# Mutating a minibinder against a Deinococcus acetyltransferase

Target acetyltransferase: MAALTLRPLRSGDEVTAARWGQNRDFCLANGWTPGLSERVLCRHWLGVMAGVGPGFLRLGIEEEGRLIGYTDLADLTRLSGEFGIALGEPATWGQGRGTRAGRLMLAHAFGPLGLREVRAEVHAPNTRSHALLRRLGFVRAGEGEPEPYRGERVAVLRYRLTRDSFIP

Starting binder: MRRFEIEIVYVSIYDDDDDGERYYFFYYRLFDKKTGRLYYRALVVYYNLDTGKSRIYEISIRPFR

Co-folded model of the target and the binder:
């Protein structure tokens, strides 16, 4: 049975991630700037891997020895962080991998990291991401400022999940 | 008094000989003095070595939207 795990980023991951950035649908769905070359994207990921400092954690999602995506905690403090996740290949979307990886990151957030609250924000039209967050137990927590999404300015819906509400 | 304090955490410079551009990657923190919140952000500046023009993009270091 193929295991899905989270791990630290390592040498070679920047090449895989740079290839994901060549797919425009992936970029638009995940807030990446489309049209960046593989070389530029590799340099960016090397910067992230060199440890861009406290307040940001990115883990690789690995399945069958392959890096298939990543998950983040951003704006990270002792008590809270902002959750994110991306699967690099659109063919893998909608098959439960996001939920499985998200649960692992949330377990890490609420356990070893000791967070009390995890936040998330999703553009209103991104129905897949809303469904993912609800499956992970997030609840609506307001709206943020409108942002560009696929060429339009759209509402940003805010979500939160507390440690006490998290079901591993 | 300024509302935000900016701290540059890390800078990377990359010259791409194939497109004649220099890329500056800035990783920085913003401290909002009004709310006490700390934000971690990144951006990339494209600088064309031939024309001297630049473009600035926020490169994603934030979770998906």
């Amino acid at each position: 049975m193929a295991a899905l795990t989270l791990r630290p980023l390592r040498s070679g991951d920047e090449v895989t991630a740079a290839r994901w950035g060549q797919n425009r649908d992936f970029c638009l769905a995940n807030g990446w700037t489309p049209g960046l070359s593989e070389r530029v994207l590799c340099r960016h990921w090397l910067g992230v891997m060199a440890g861009v400092g406290p307040g940001f954690l990115r883990l690789g999602i690995e399945e069958e020895g392959r890096l298939i995506g990543y998950t983040d905690l951003a704006d990270l403090t002792r008590l809270s962080g902002e959750f994110g996740i991306a699967l690099g290949e659109p063919a893998t979307w909608g098959q439960g991998r996001g939920t499985r990886a998200g649960r692992l990151m949330l377990a890490h957030a609420f356990g070893p990291l000791g967070l009390r609250e995890v936040r998330a924000e999703v553009h209103a039209p991104n129905t897949r991401s809303h469904a993912l967050l609800r499956r992970l137990g997030f609840v609506r927590a307001g709206e943020g400022e409108p942002e560009p999404y696929r060429g339009e300015r759209v509402a940003v819906l805010r979500y939160r999940l507390t440690r006490d509400s998290f079901i591993p | 008094m300024r509302r935000f304090e900016i701290e540059i955490v890390y800078v990377s410079i990359y010259d791409d000989d194939d497109d004649g551009e220099r890329y500056y990657f800035f990783y920085y923190r913003l401290f909002d003095k009004k709310t006490g919140r700390l934000y971690y952000r990144a951006l990339v500046v494209y600088y064309n070595l031939d024309t001297g023009k630049s473009r600035i993009y926020e490169i994603s270091i934030r979770p998906f939207r």

All structures here are computer models, and every effect on binding is predicted from them, not measured.

## D16E/F25R

Problem: If built, would D16E/F25R bind better than the starting design, our first reference?

Solution: Probably not; it is predicted to fall short. Binder D16 forms a salt bridge with target R39, and binder F25 rests against target V40, R43 and H44. The mutant cannot be placed reliably, but an arginine beside target R43 plausibly trades packing for repulsion.

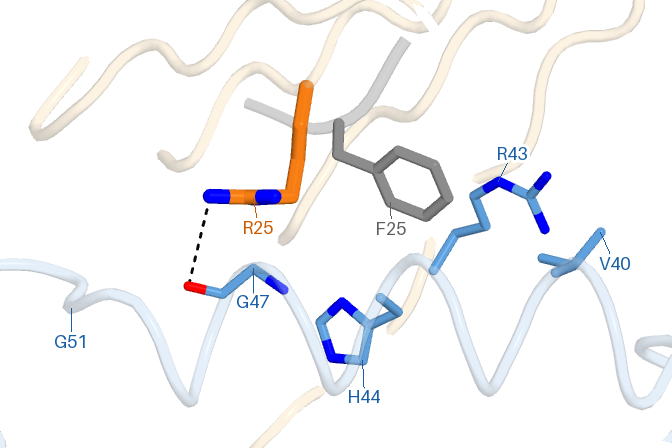
F25R near target V40, R43 and H44, with the old side chain gray, the new orange and the target blue. Only one of the repeated predictions is pictured each time, with dashes for its possible hydrogen bonds; a bond that most other predictions lack is treated as absent in the text.

## I13V/D16E/R29M/P63E

Problem: True or false: I13V/D16E/R29M/P63E would outperform the reference.

Solution: False, it is expected to underperform. Binder I13 and R29 only graze the target, while P63, in the binder's tail, lies against target D72, F83 and G84. No dependable complex emerges; a glutamate there may be repelled by target D72.

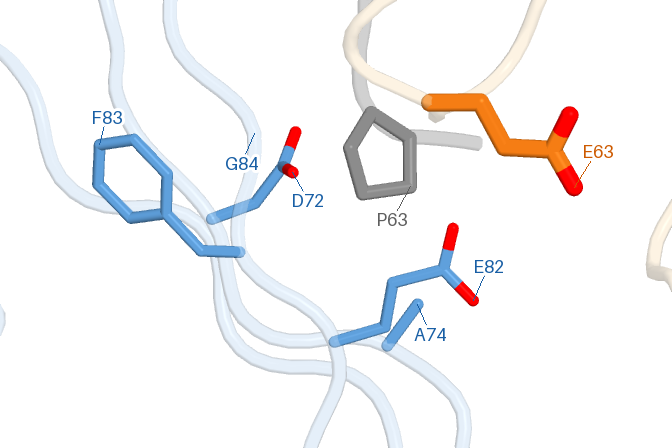
P63E near target D72, E82 and F83.

## Y39M/R62K/P63D/R65G

Problem: Would Y39M/R62K/P63D/R65G hurt binding?

Solution: Yes, it is predicted to hurt. Binder Y39 is peripheral, but R62 pairs with target E82, and R65 with target E121 and E147. The mutant's placement is uncertain, though glycine cannot keep those last bridges, and aspartate could put another acid near target D72.

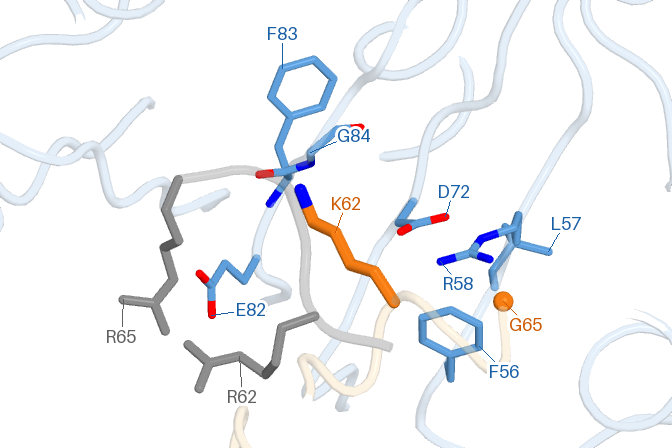
R65G and R62K with target F56, R58 and E82.

## F25W/P63F

Problem: Does F25W/P63F improve recognition of the target?

Solution: No, predicted recognition worsens. Both mutations enlarge side chains already touching the target, around its H44 and G84 respectively. Crowding is possible, but there is no trustworthy model to confirm it.

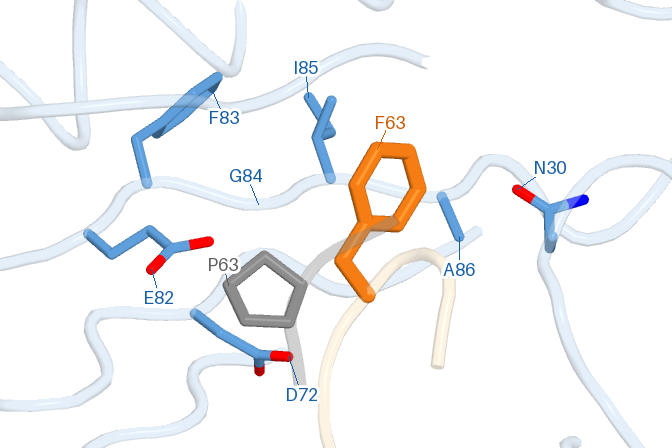
P63F near target D72, F83 and G84.

## Y10Q/P63H

Problem: Would a Y10Q/P63H mutant beat the reference at binding?

Solution: Most likely, yes; the predicted gain makes it the new reference. On the binder's first strand, Y10 only brushes target G47, whereas Q10 hydrogen-bonds to the backbone of target G47 and G51. Binder H63 bonds to target E82 and, through its backbone, target R58. The binder shifts, and its R65 loses its salt bridges. Either mutation could be responsible for the gain.

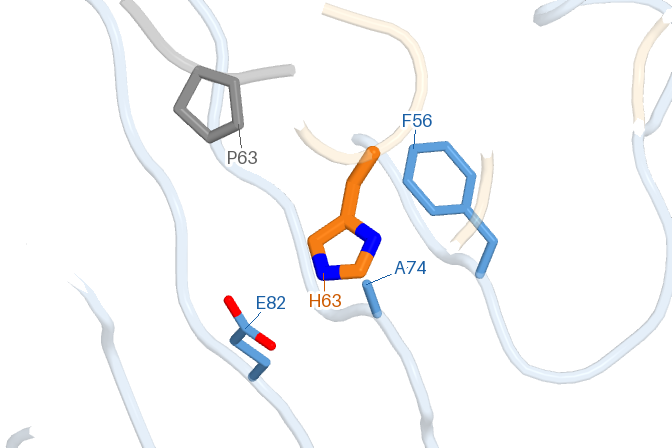
P63H near target F56, A74 and E82.

## I59L/H63Q/R65L

Problem: True or false: I59L/H63Q/R65L would bind better than the reference.

Solution: True, by a large predicted margin, and all three mutations carry forward. As the binder shifts again, its residue 65 leaves target N30 and W32 for V122 and H123, where a nonpolar leucine plausibly fits better. Binder Q63 packs against target A74, F83 and G84, while binder L59 keeps only the contact with target H44. No single mutation can claim the credit.

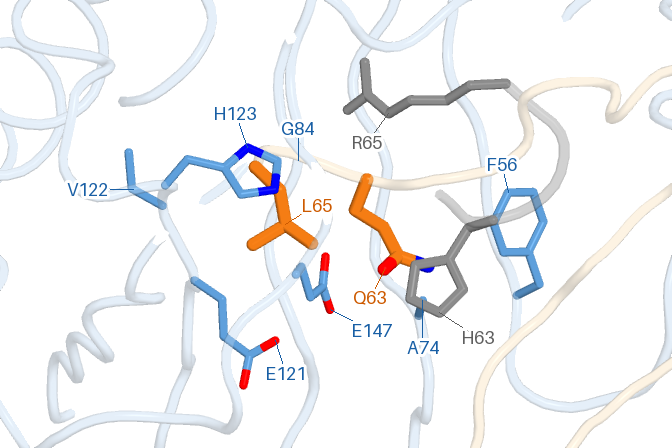
R65L and H63Q near target A74, G84, V122 and H123.

## Y27I/R37K/Y57F/Q63A

Problem: Would Y27I/R37K/Y57F/Q63A weaken the binder's hold?

Solution: No, it is predicted to help, and this mutant becomes the reference. Binder I27 gives up tyrosine's hydrogen bonds to target H44 but adds packing on target V48. Binder K37 keeps a salt bridge to target E121 without arginine's closeness to target R119 and R158, and binder F57 adds contact with target T33. Binder A63 settles against target Y70, G84 and I85, its small size perhaps letting its backbone bond to target D72.

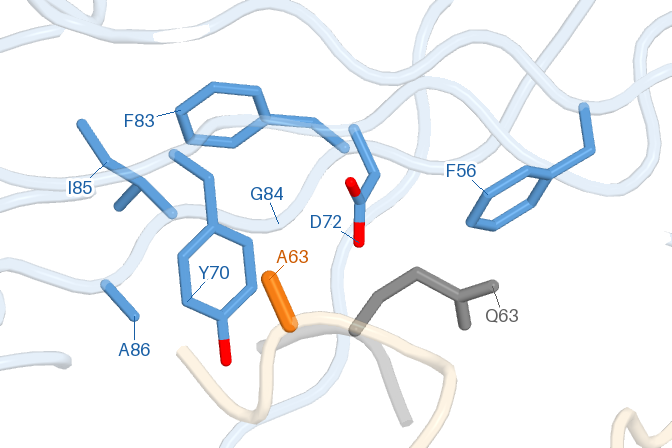
Q63A near target Y70, D72, G84 and I85.

## Y46F/I61M/R62F

Problem: Does Y46F/I61M/R62F confer better recognition?

Solution: No, predicted recognition worsens sharply. Binder Y46 is marginal, but I61 sits on target V52 and F56, and R62 pairs with target E82. Phenylalanine cannot form that salt bridge, a possible cause, although the mutant's binding mode is unresolved.

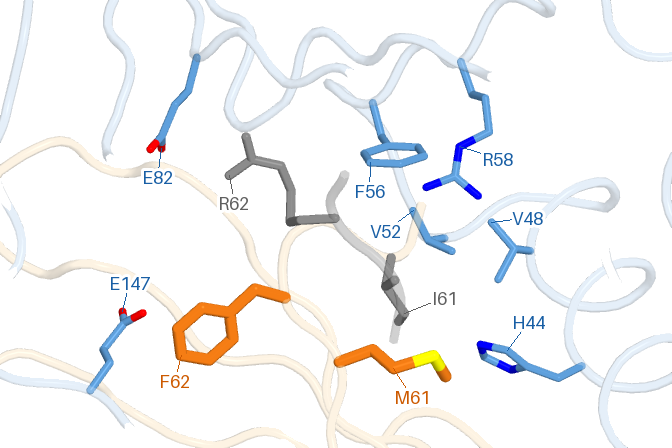
R62F and I61M with target V52, F56 and E82.

## Y23D/Y40L/L65S

Problem: Assuming Y23D/Y40L/L65S were made, would it surpass the reference?

Solution: Probably not; it is predicted to fall far short. Binder L65 nestles among target F83, I85, V122 and L133, packing that serine loses. Binder L40 lacks tyrosine's hydrogen bonds to the backbone of target G55 and D75. New salt bridges from binder D23 to target R39 and R43 apparently cannot compensate.

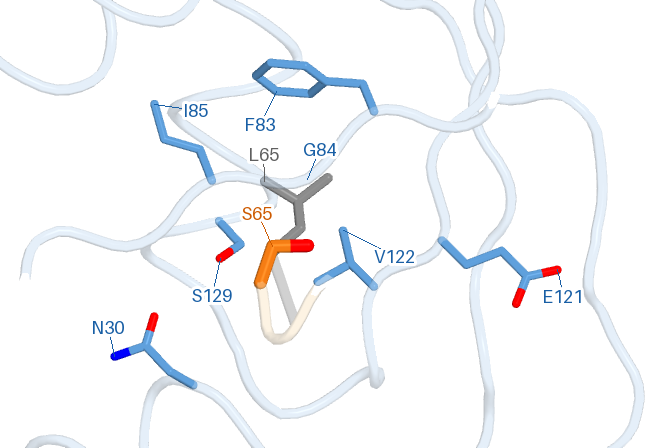
L65S near target F83, I85 and V122.

## R2S/Y14F/V44I

Problem: True or false: R2S/Y14F/V44I would outdo the reference.

Solution: False, it is computed to do worse. Binder residue 2 has no lasting target contact, and I44 touches target V40 as valine does. Binder F14 loses a hydrogen bond to target R43, and binder S60 loses one to target W32. Which mutation matters is unclear.

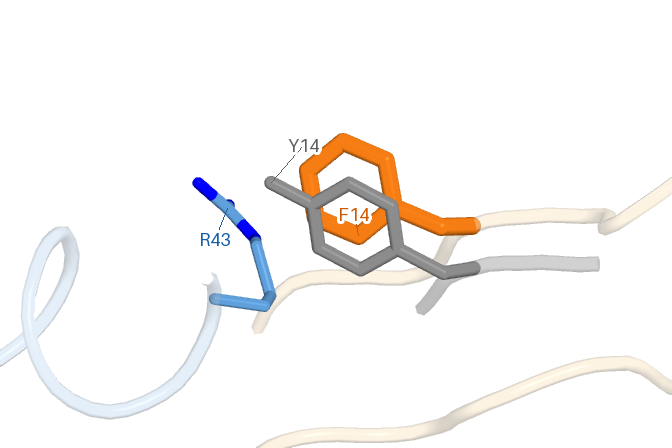
Y14F beside target R43.

## Y14F/S60N/F64Q

Problem: Would Y14F/S60N/F64Q hurt binding?

Solution: No, the prediction shows no real effect. Binder F14 trades its hydrogen bond for packing on target R39, and binder N60 preserves serine's bonds to target W32 and H44. Binder Q64 still touches target N30 and H123, though no longer G31 or Y149.

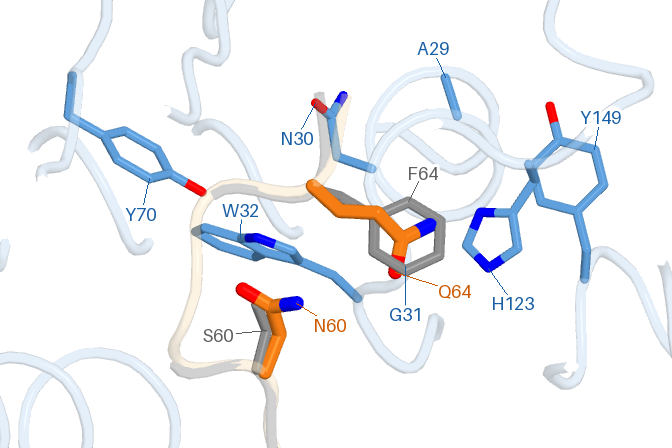
F64Q and S60N near target N30, W32, H123 and Y149.

## Y14F/S60N

Problem: Does Y14F/S60N improve recognition?

Solution: No; predicted recognition is about unchanged, so the reference stays. Binder F14 and N60 make the same contacts as in the previous mutant. Since the two mutants differ only by F64Q, the ring at binder position 64 appears dispensable.

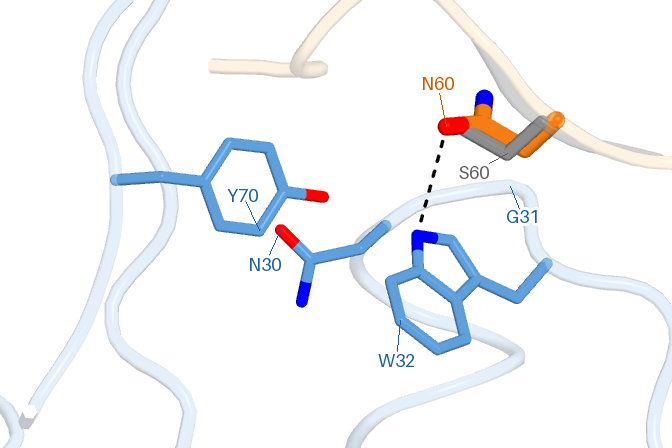
S60N near target G31 and W32.

## Q10L/D16A/Y23F/Y46F

Problem: If built, would Q10L/D16A/Y23F/Y46F beat the reference?

Solution: Probably not; its computed binding is far worse. Binder L10 cannot make glutamine's hydrogen bonds to target G47 and G51, and binder A16 loses the salt bridge to target R39. Both new phenylalanines pack on target V40, seemingly a poor substitute for those polar anchors.

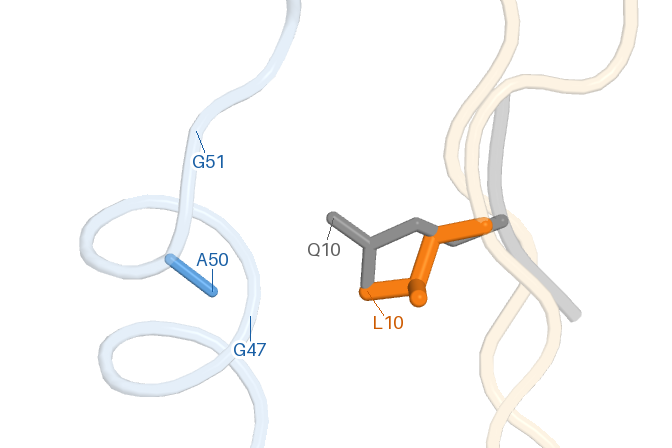
Q10L near target G47, A50 and G51.

## Y14F/R62A

Problem: True or false: Y14F/R62A would outperform the reference.

Solution: False, it is expected to underperform. Binder R62 lies along target F56 and A74 and pairs with target E82, whereas alanine hardly reaches the surface. Because Y14F also appears in two neutral mutants, R62A is the likelier cause.

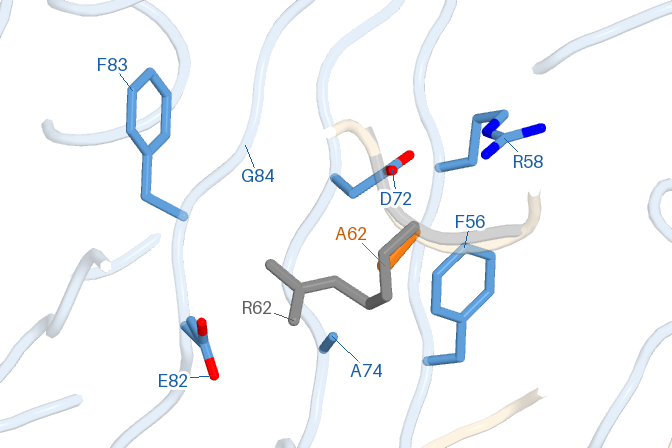
R62A near target F56, A74 and E82.

## R29F/Y46L

Problem: Would R29F/Y46L loosen the binder's grip?

Solution: Yes, it is predicted to hurt badly. Binder R29 donates a hydrogen bond to the backbone of target P54, which phenylalanine's ring cannot do, while binder Y46 only skims target L36 and V40. The mutant has no reliable placement, and these modest contacts do not explain so large a loss.

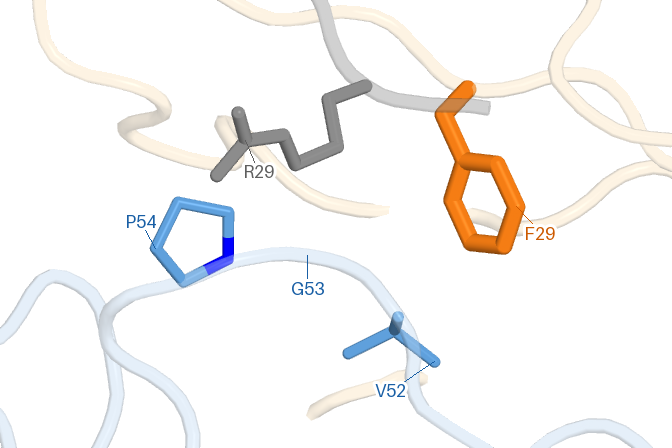
R29F with target V52, G53 and P54.

## V44I/E58N

Problem: Does V44I/E58N confer improved recognition?

Solution: No, modelled recognition worsens. Binder I44 still meets target V40, but binder N58 loses the backbone hydrogen bond to target T33, and binder S60 releases target W32 and H44. Both V44I mutants lose the bond to W32, hinting that the added bulk disturbs the tail.

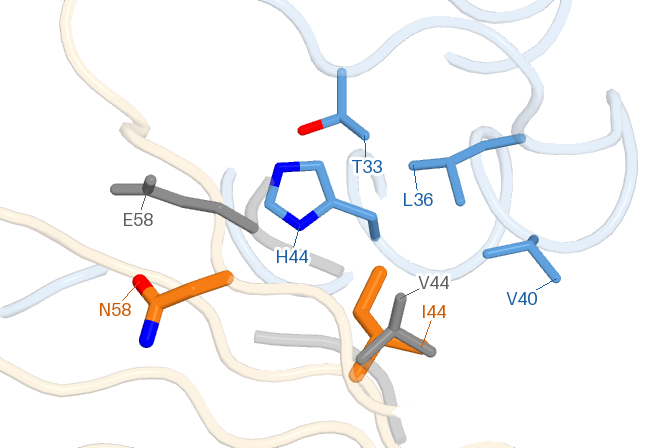
V44I and E58N near target T33, L36, V40 and H44.

## What this target wants from a binder

The best design combines Y10Q/Y27I/R37K/Y57F/I59L/P63A/R65L and is predicted to bind far better than the start, with a confidently modelled interface.

Final binder: MRRFEIEIVQVSIYDDDDDGERYYFFIYRLFDKKTGKLYYRALVVYYNLDTGKSRIFELSIRAFL

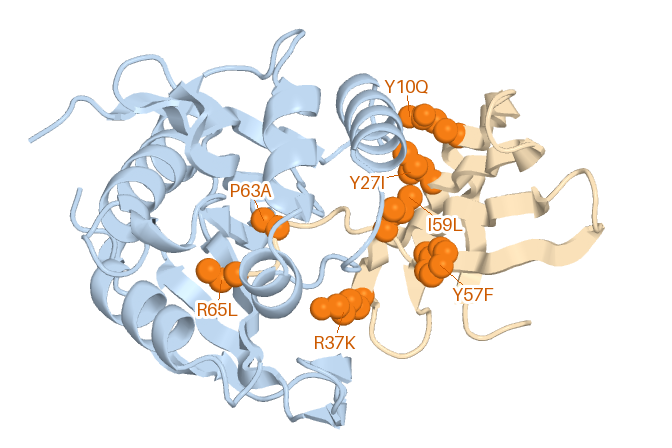
The final complex, with the target pale blue, the binder pale orange and the mutated side chains as orange spheres.

Since mutations come in groups, preferences at single positions are inferences. In the binder's tail, the predictions favor leucine at 65 for the hydrophobic patch around target I85 and V122, a small neutral residue at 63, and arginine at 62 for target E82. Binder position 60 accepts serine or asparagine, both bonding to target W32, and 64 tolerates glutamine.

On the binder's strands, they favor nonpolar side chains at 25 and 27 against target V40 through V52. Around these, binder Q10, R29 and Y40 donate hydrogen bonds to the target backbone, and binder D16 pairs with target R39.

The predictions argue against acids at binder position 63, small residues at 62 or 65, added bulk at 44, and replacing the strands' polar anchors with nonpolar side chains.